Scientist: How does an antibody grip a surface that mixes charged side chains, exposed backbone and small hydrophobic patches, when every polar group it buries needs a partner to replace water? That is the problem posed by this site on a bacterial DsrE family protein.

The target sequence is: MAEELKLLIHVAQKERWDIATKNALNFLKTAKEGETLKVVLIANGDSVTRCTKCDRALFDNLKQLVLDGGKVFLCENSLRNFEIPKSRLPEVFDTVPAAIRALVDYQRDGWIYVRP

The starting antibody Fv is: VH: QVQLVQSGAEVKKPGSSVKVSCKASGGSIFDRAYGWVRQAPGQGLEWVGSVILLKGKINYARKFQGRVTITADKSSNIAYMELTSLRFEDTAVYYCARLEKGWYPDYPGRHYYAMAVWGQGTTVTVSS VL: QSALTQPPSASGSPGQSVTISCTGTYNDVGRYGYVSWYQQHAGKVPKLMIFEGKPASSGVPDRFSGSKSGNTASLTVSGLQAEDEADYYCSSNADSPLNIVFGGGTKLTVL

The two are predicted to dock like this:
């Protein structure tokens, strides 16, 4: 039976992007034979402001995460609060209407919560 | 600012293939979605296909399914559209465009695309 | 096939308002709320004019506006000027964000 490991990383502060992204990339490297690893980042609060001023190193790591099958979601409520239009978001970022609801829904679907 | 510079005009015979290039400057082609549109002489705009390279998502118009391939070279930052089995009616100007993501106010979490930045166009003429 | 229907032509005198329609299905136009509009001068590349229901950039005059009622979207050009003479295309995204459908185009003539 193939084992699926589902990691949910919550980015609540803009300073935590670097370690959160590295944790996600490192997690994906730990796959054992027969394992399927999935990782999702969900960002809310002021962490969404980093997406418009994302330095090259972070941005390259986020792109690599998406290439490796990870997903990165920004909270639409937070984007609205900080007046960041979706049209300014690179394709590395997707959105959810409300991060707190998404965090609940993922955990109910068996995703393991980590906040770095 | 992002600029899209396309390859030069091409004259092709029926049954052959053409590969049009689109070089992006001012950002990686993996950062945004891209689309291809053509316009035959005196005719309207016709969507050919769209791609999100970062996510491996590619959609082709049904009319071109099986004859068109959209690819890219990350190191050179060039996207390509190849159209095979050319016919006289494939004579057109072919545009690449960078797509911009919008949202629907009453449908959170849903998005759409429009073609915000256009290349200069590549004239492809199919003649014997 | 879902095609967006535009009148083939429209005209107006300088200073007047002109409205160009774009009719599709519920899934193409009515359901989600926004149709995009493009302007193309003869021999030029298309330019995105209306995005998210408003002028697409600061380079698009506020006299260009978009609206929708039912399955019909409309482009209104107020204070018509000679430079507005061009072809206009609507577009939508029906089943997938990556699938783009264009209308047949409307030639706007300034009298």
């Amino acid at each position: 039976m193939a084992e699926e490991l589902k990691l949910l990383i919550h980015v609540a502060q803009k300073e935590r992007w670097d370690i959160a992204t590295k944790n996600a990339l490192n997690f994906l490297k730990t796959a054992k034979e027969g394992e399927t690893l999935k990782v999702v980042l969900i960002a809310n609060g002021d962490s969404v402001t980093r997406c418009t001023k994302c330095d090259r190193a972070l941005f390259d790591n986020l792109k690599q995460l998406v290439l490796d099958g990870g997903k990165v979601f920004l909270c639409e409520n937070s984007l609205r609060n900080f007046e960041i239009p979706k049209s300014r978001l690179p394709e590395v970022f997707d959105t959810v209407p409300a991060a707190i609801r998404a965090l609940v829904d993922y955990q109910r679907d068996g995703w393991i919560y980590v906040r770095p | 600012q992002v600029q899209l510079v396309q390859s030069g005009a091409e004259v092709k015979k029926p049954g052959s293939s053409v590969k049009v290039s689109c070089k992006a400057s001012g950002g990686s082609i993996f950062d945004r979605a891209y689309g291809w549109v053509r316009q035959a002489p005196g005719q309207g705009l016709e969507w050919v296909g769209s791609v999100i390279l970062l996510k491996g998502k590619i959609n082709y118009a049904r009319k071109f399914q099986g004859r068109v391939t959209i690819t890219a070279d990350k190191s050179s930052n060039i996207a390509y559209m190849e159209l095979t089995s050319l016919r006289f009616e494939d004579t057109a100007v072919y545009y690449c465009a960078r797509l911009e993501k919008g949202w629907y106010p009453d449908y959170p979490g849903r998005h759409y695309y429009a073609m915000a930045v256009w290349g200069q166009g590549t004239t492809v003429t199919v003649s014997s | 096939q879902s095609a967006l229907t535009q009148p083939p032509s429209a005209s107006g005198s300088p200073g007047q308002s002109v409205t160009i329609s774009c009719t599709g299905t519920y899934n193409d136009v009515g359901r989600y709320g926004y149709v995009s509009w493009y302007q193309q001068h003869a021999g030029k590349v298309p330019k995105l004019m209306i995005f998210e229901g408003k002028p697409a950039s600061s380079g698009v005059p506020d006299r260009f506006s978009g609206s929708k009622s039912g399955n019909t979207a409309s482009l209104t050009v107020s204070g018509l000027q000679a430079e507005d003479e061009a072809d206009y295309y609507c577009s939508s995204n029906a089943d997938s964000p990556l699938n783009i459908v264009f209308g047949g185009g409307t030639k706007l003539t300034v009298l």

Colleague: The site spans a helix, a loop and a neighbouring strand. All structures and binding effects here are computed, so they may be mistaken. Numbering runs sequentially along each chain, with H: marking the heavy chain, L: the light chain, and no prefix the target.

Scientist: What does H:D31→V do in CDR-H1?

Colleague: Predicted binding is far weaker. The aspartate rests against F59, forms a salt bridge with K63 and shares a backbone hydrogen bond with E91. Valine gives no reliable pose, so the starting sequence remains the working design. Lost charge may contribute, as may branching close to the backbone.

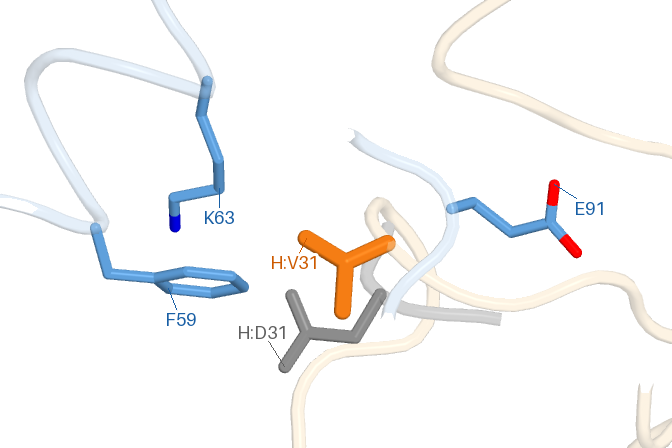
H:D31→V near F59, K63 and E91, with the old side chain gray, the new one orange and target residues blue. Here and below, any dashes link polar atoms that lie close in one sampled model; the description keeps to bonds found in a majority of the models.

Scientist: And H:G56→Y, in CDR-H2?

Colleague: That ranks better and becomes the working design. Glycine has no consistent contact, whereas tyrosine lies against L67 and hydrogen bonds to its backbone. A ring with a hydroxyl plausibly suits this hydrophobic yet partly polar spot. Elsewhere, H:F30 gains contact with L67, H:P108 trades P97 for a hydrogen bond to K86, and H:R32 loses its bond to the S87 backbone.

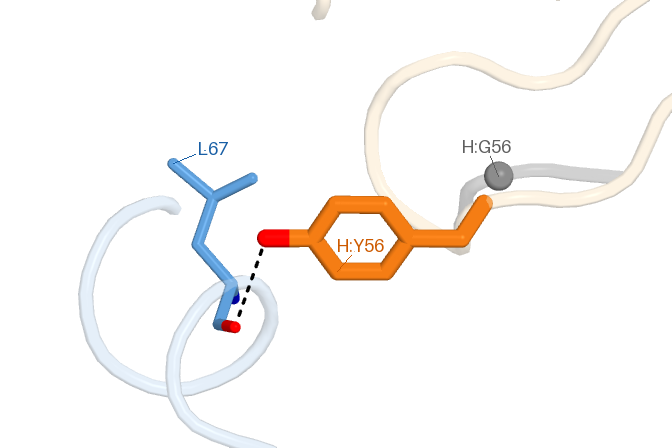
H:G56→Y beside target L67.

Scientist: What about H:D31→N?

Colleague: The mutation is predicted to be damaging, so aspartate stays. Asparagine keeps the F59 contact and the backbone bond to E91, but the salt bridge with K63 becomes a neutral hydrogen bond. H:P108 also shifts back from K86 to P97. Since the side chains are so alike in shape, charge probably matters here.

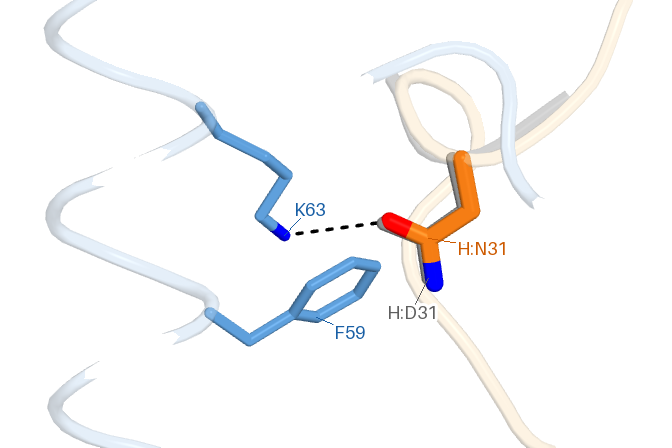
H:D31→N with target F59 and K63.

Scientist: In CDR-H3, how does H:K101→R fare?

Colleague: Predicted binding is stronger, and arginine joins the working design. Lysine already has a backbone bond with R88 and salt bridges to E91 and D94. Arginine preserves these, lies against E91 and adds hydrogen bonds to the backbone of L89, P90 and F93, although H:P108 loses its bond to K86. The broad guanidinium group can donate hydrogen bonds in several directions, which likely suits the loop's exposed carbonyls.

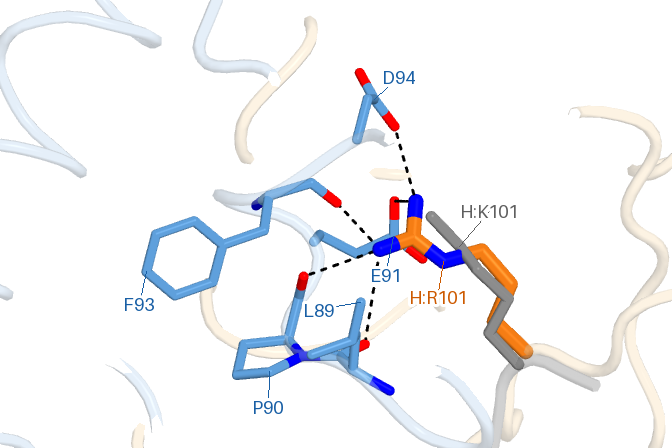
H:K101→R among target L89, P90, E91, F93 and D94.

Scientist: Suppose the next round tries H:F30→M.

Colleague: It is predicted to be tolerated, ranking about the same. Both side chains lean on L67, suggesting that this hydrophobic contact does not require a ring. The working design keeps phenylalanine.

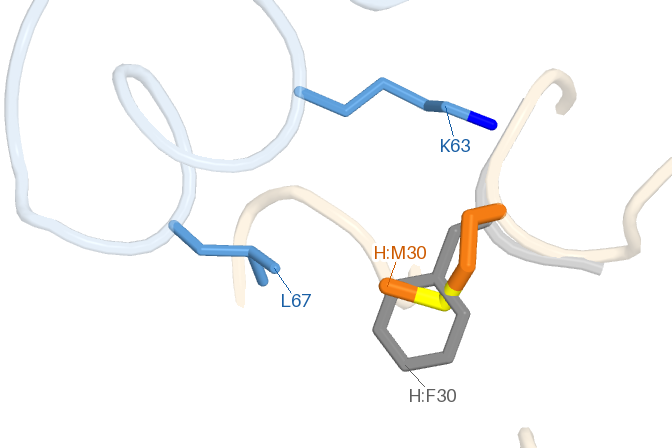
H:F30→M near target K63 and L67.

Scientist: What happens with H:K55→L?

Colleague: It ranks far worse and is dropped. Lysine in CDR-H2 hydrogen bonds to the E91 backbone and pairs with the charges of E91 and D94. With leucine, the complex has no dependable pose. A hydrocarbon side chain can supply none of those bonds, so the acidic patch probably needs a positive partner here.

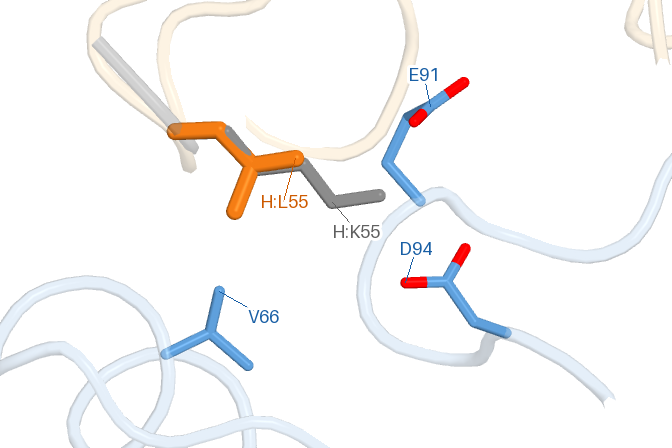
H:K55→L laid onto the earlier design's pose, with target V66, E91 and D94.

Scientist: Back in CDR-H1, what about H:S28→W?

Colleague: Predicted binding is weaker, so serine remains. It only grazes K63, while tryptophan settles against that lysine. The added contact does not explain the decline, but it shows that touching more of the target need not help.

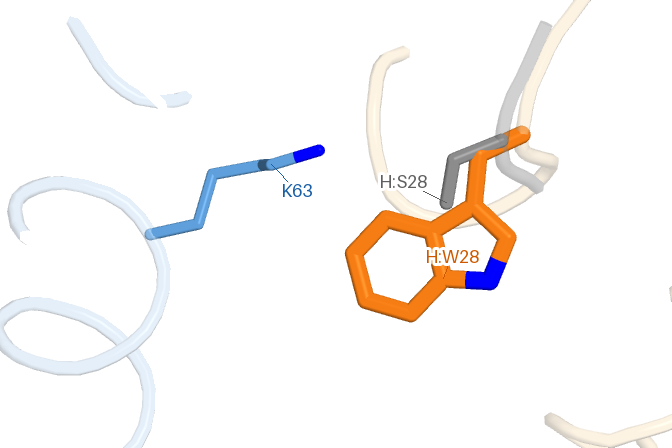
H:S28→W beside target K63.

Scientist: How about H:R101→S?

Colleague: That is predicted to destabilize the complex greatly, and arginine stays. Serine contacts K86 and the S87 backbone, giving up the arginine's network with R88, L89, P90, E91, F93 and D94. The interface rearranges too: H:R32 and H:E100 gain contacts with S87 and H:W103 with E76, while H:R32 loses its bond to R88, H:L54 leaves E91 and H:Y56 loses its hydrogen bond to L67. Together with the lysine comparison, this suggests that reach and positive charge anchor the loop, with guanidinium fitting best.

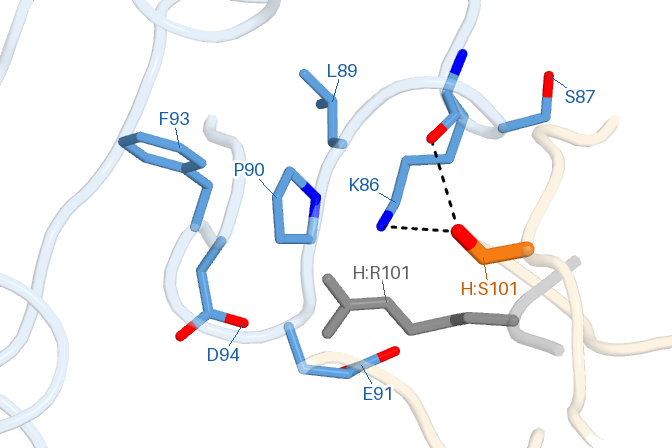
H:R101→S with target K86, S87, L89, P90, E91, F93 and D94.

Scientist: And H:S28→Y?

Colleague: The variant ranks far worse and is set aside. Tyrosine, like serine, merely brushes K63, so the contacts leave the drop unexplained. With tryptophan also unfavorable, bulky rings may disturb CDR-H1 here, though that is only an inference.

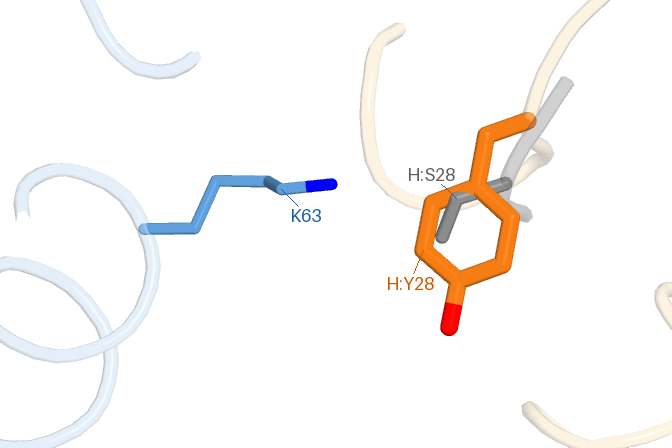
H:S28→Y beside target K63.

Scientist: What does H:D31→E give?

Colleague: Weaker predicted binding, so aspartate is retained. Glutamate preserves the K63 salt bridge and the E91 backbone bond, and adds packing against F59 and K63. No lost contact accounts for the result, although a longer side chain may cost more to hold in place. Taken with valine and asparagine, it suggests that both charge and length count.

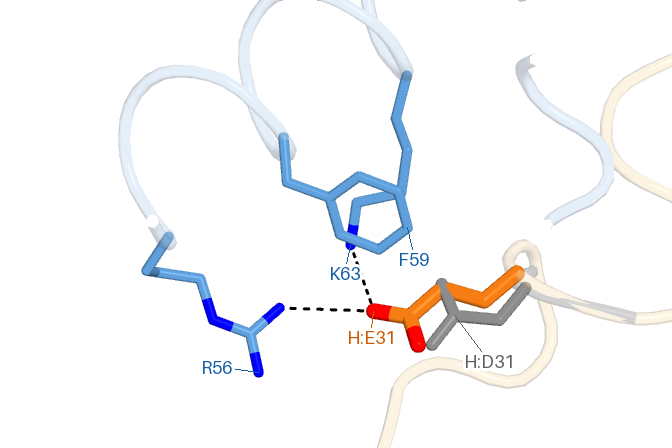
H:D31→E near target R56, F59 and K63.

Scientist: What is the effect of H:Y113→F in CDR-H3?

Colleague: It is predicted to destabilize the complex, and we keep tyrosine. The ring still sits against E91, but the hydrogen bond to that glutamate disappears, as does the bond from H:R101 to the L89 backbone. The hydroxyl seems to support the polar network around E91.

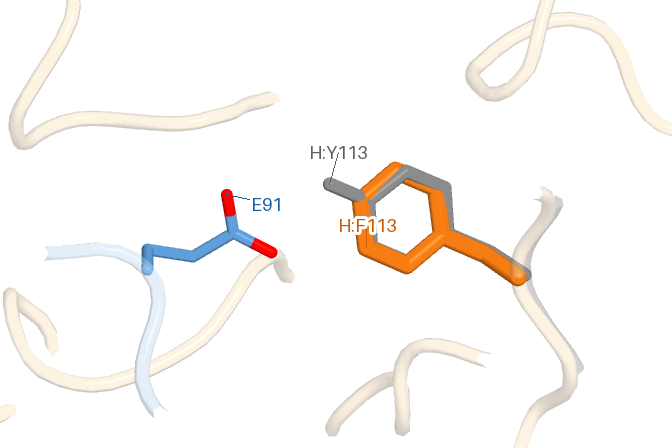
H:Y113→F beside target E91.

Scientist: How does H:L54→H turn out?

Colleague: It is predicted to be severely damaging, so leucine stays. This CDR-H2 residue nestles between helix and loop, touching K63, V66, L67, E91 and V92. Histidine yields no trustworthy pose. Its flat, polar ring is probably a poor match for this largely hydrophobic hollow.

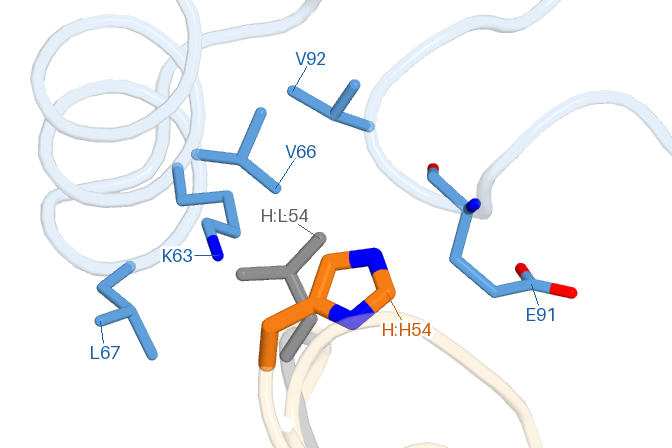
H:L54→H laid onto the earlier design's pose, with target K63, V66, L67, E91 and V92.

Scientist: In the light chain framework, what about L:F51→N?

Colleague: This ranks worse and is not carried forward. Phenylalanine lies against R88, while asparagine makes no lasting contact with the target. H:E100 and H:R101 also lose contacts with R88, and L:E52 loses its hydrogen bond to S87. The aromatic face may hold R88 where its other partners can reach it.

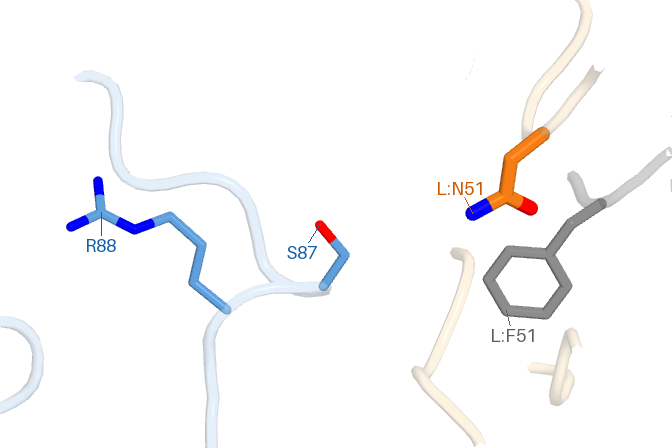
L:F51→N near target S87 and R88.

Scientist: And H:R32→Y, in CDR-H1?

Colleague: It is predicted to be advantageous and enters the working design. Arginine touches P90 and hydrogen bonds to the R88 backbone. Tyrosine gives up that bond but keeps the P90 contact, while H:E100 gains a salt bridge with R88. Aromatic rings often sit well on proline, and removing a positive charge near R88 may favor the new pairing.

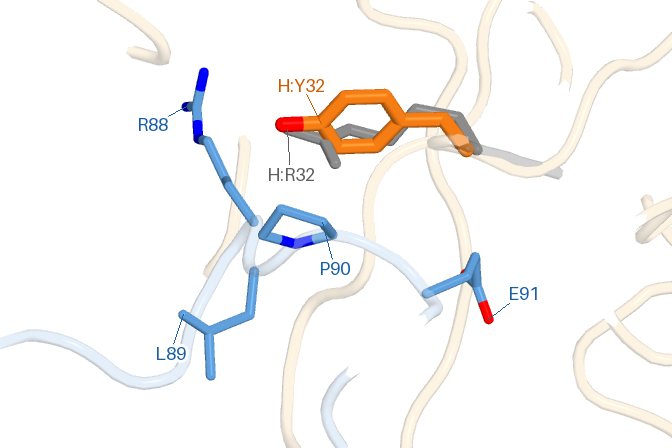
H:R32→Y with target R88, L89, P90 and E91.

Scientist: Which design is best overall?

Colleague: The one combining H:G56→Y, H:K101→R and H:R32→Y. It ranks far better than the start, and its interface is modelled with confidence.

Its sequence is: VH: QVQLVQSGAEVKKPGSSVKVSCKASGGSIFDYAYGWVRQAPGQGLEWVGSVILLKYKINYARKFQGRVTITADKSSNIAYMELTSLRFEDTAVYYCARLERGWYPDYPGRHYYAMAVWGQGTTVTVSS VL: QSALTQPPSASGSPGQSVTISCTGTYNDVGRYGYVSWYQQHAGKVPKLMIFEGKPASSGVPDRFSGSKSGNTASLTVSGLQAEDEADYYCSSNADSPLNIVFGGGTKLTVL

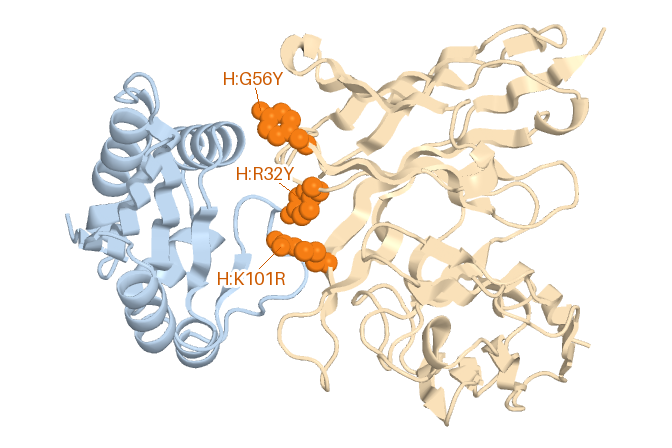
The whole final complex, with the target pale blue, the binder pale orange and side chains that differ from the start as orange spheres.

Scientist: So what does this target want from a binder?

Colleague: The predictions favor positive, hydrogen-bonding side chains at E91 and D94, supplied by H:K55 and H:R101, with the hydroxyl of H:Y113 alongside. At the helix, they favor a short acid, H:D31, opposite K63, the aliphatic H:L54 in the hollow by V66 and V92, and H:Y56 on L67, where H:30 accepts phenylalanine or methionine. Along the loop, they favor aromatic faces, H:Y32 on P90 and L:F51 on R88, with H:E100 providing R88's countercharge. They argue against removing the charge at H:31, H:55 or H:101, lengthening H:D31, dropping the H:Y113 hydroxyl, putting polar residues at H:54 or L:51, and placing bulky rings at H:28.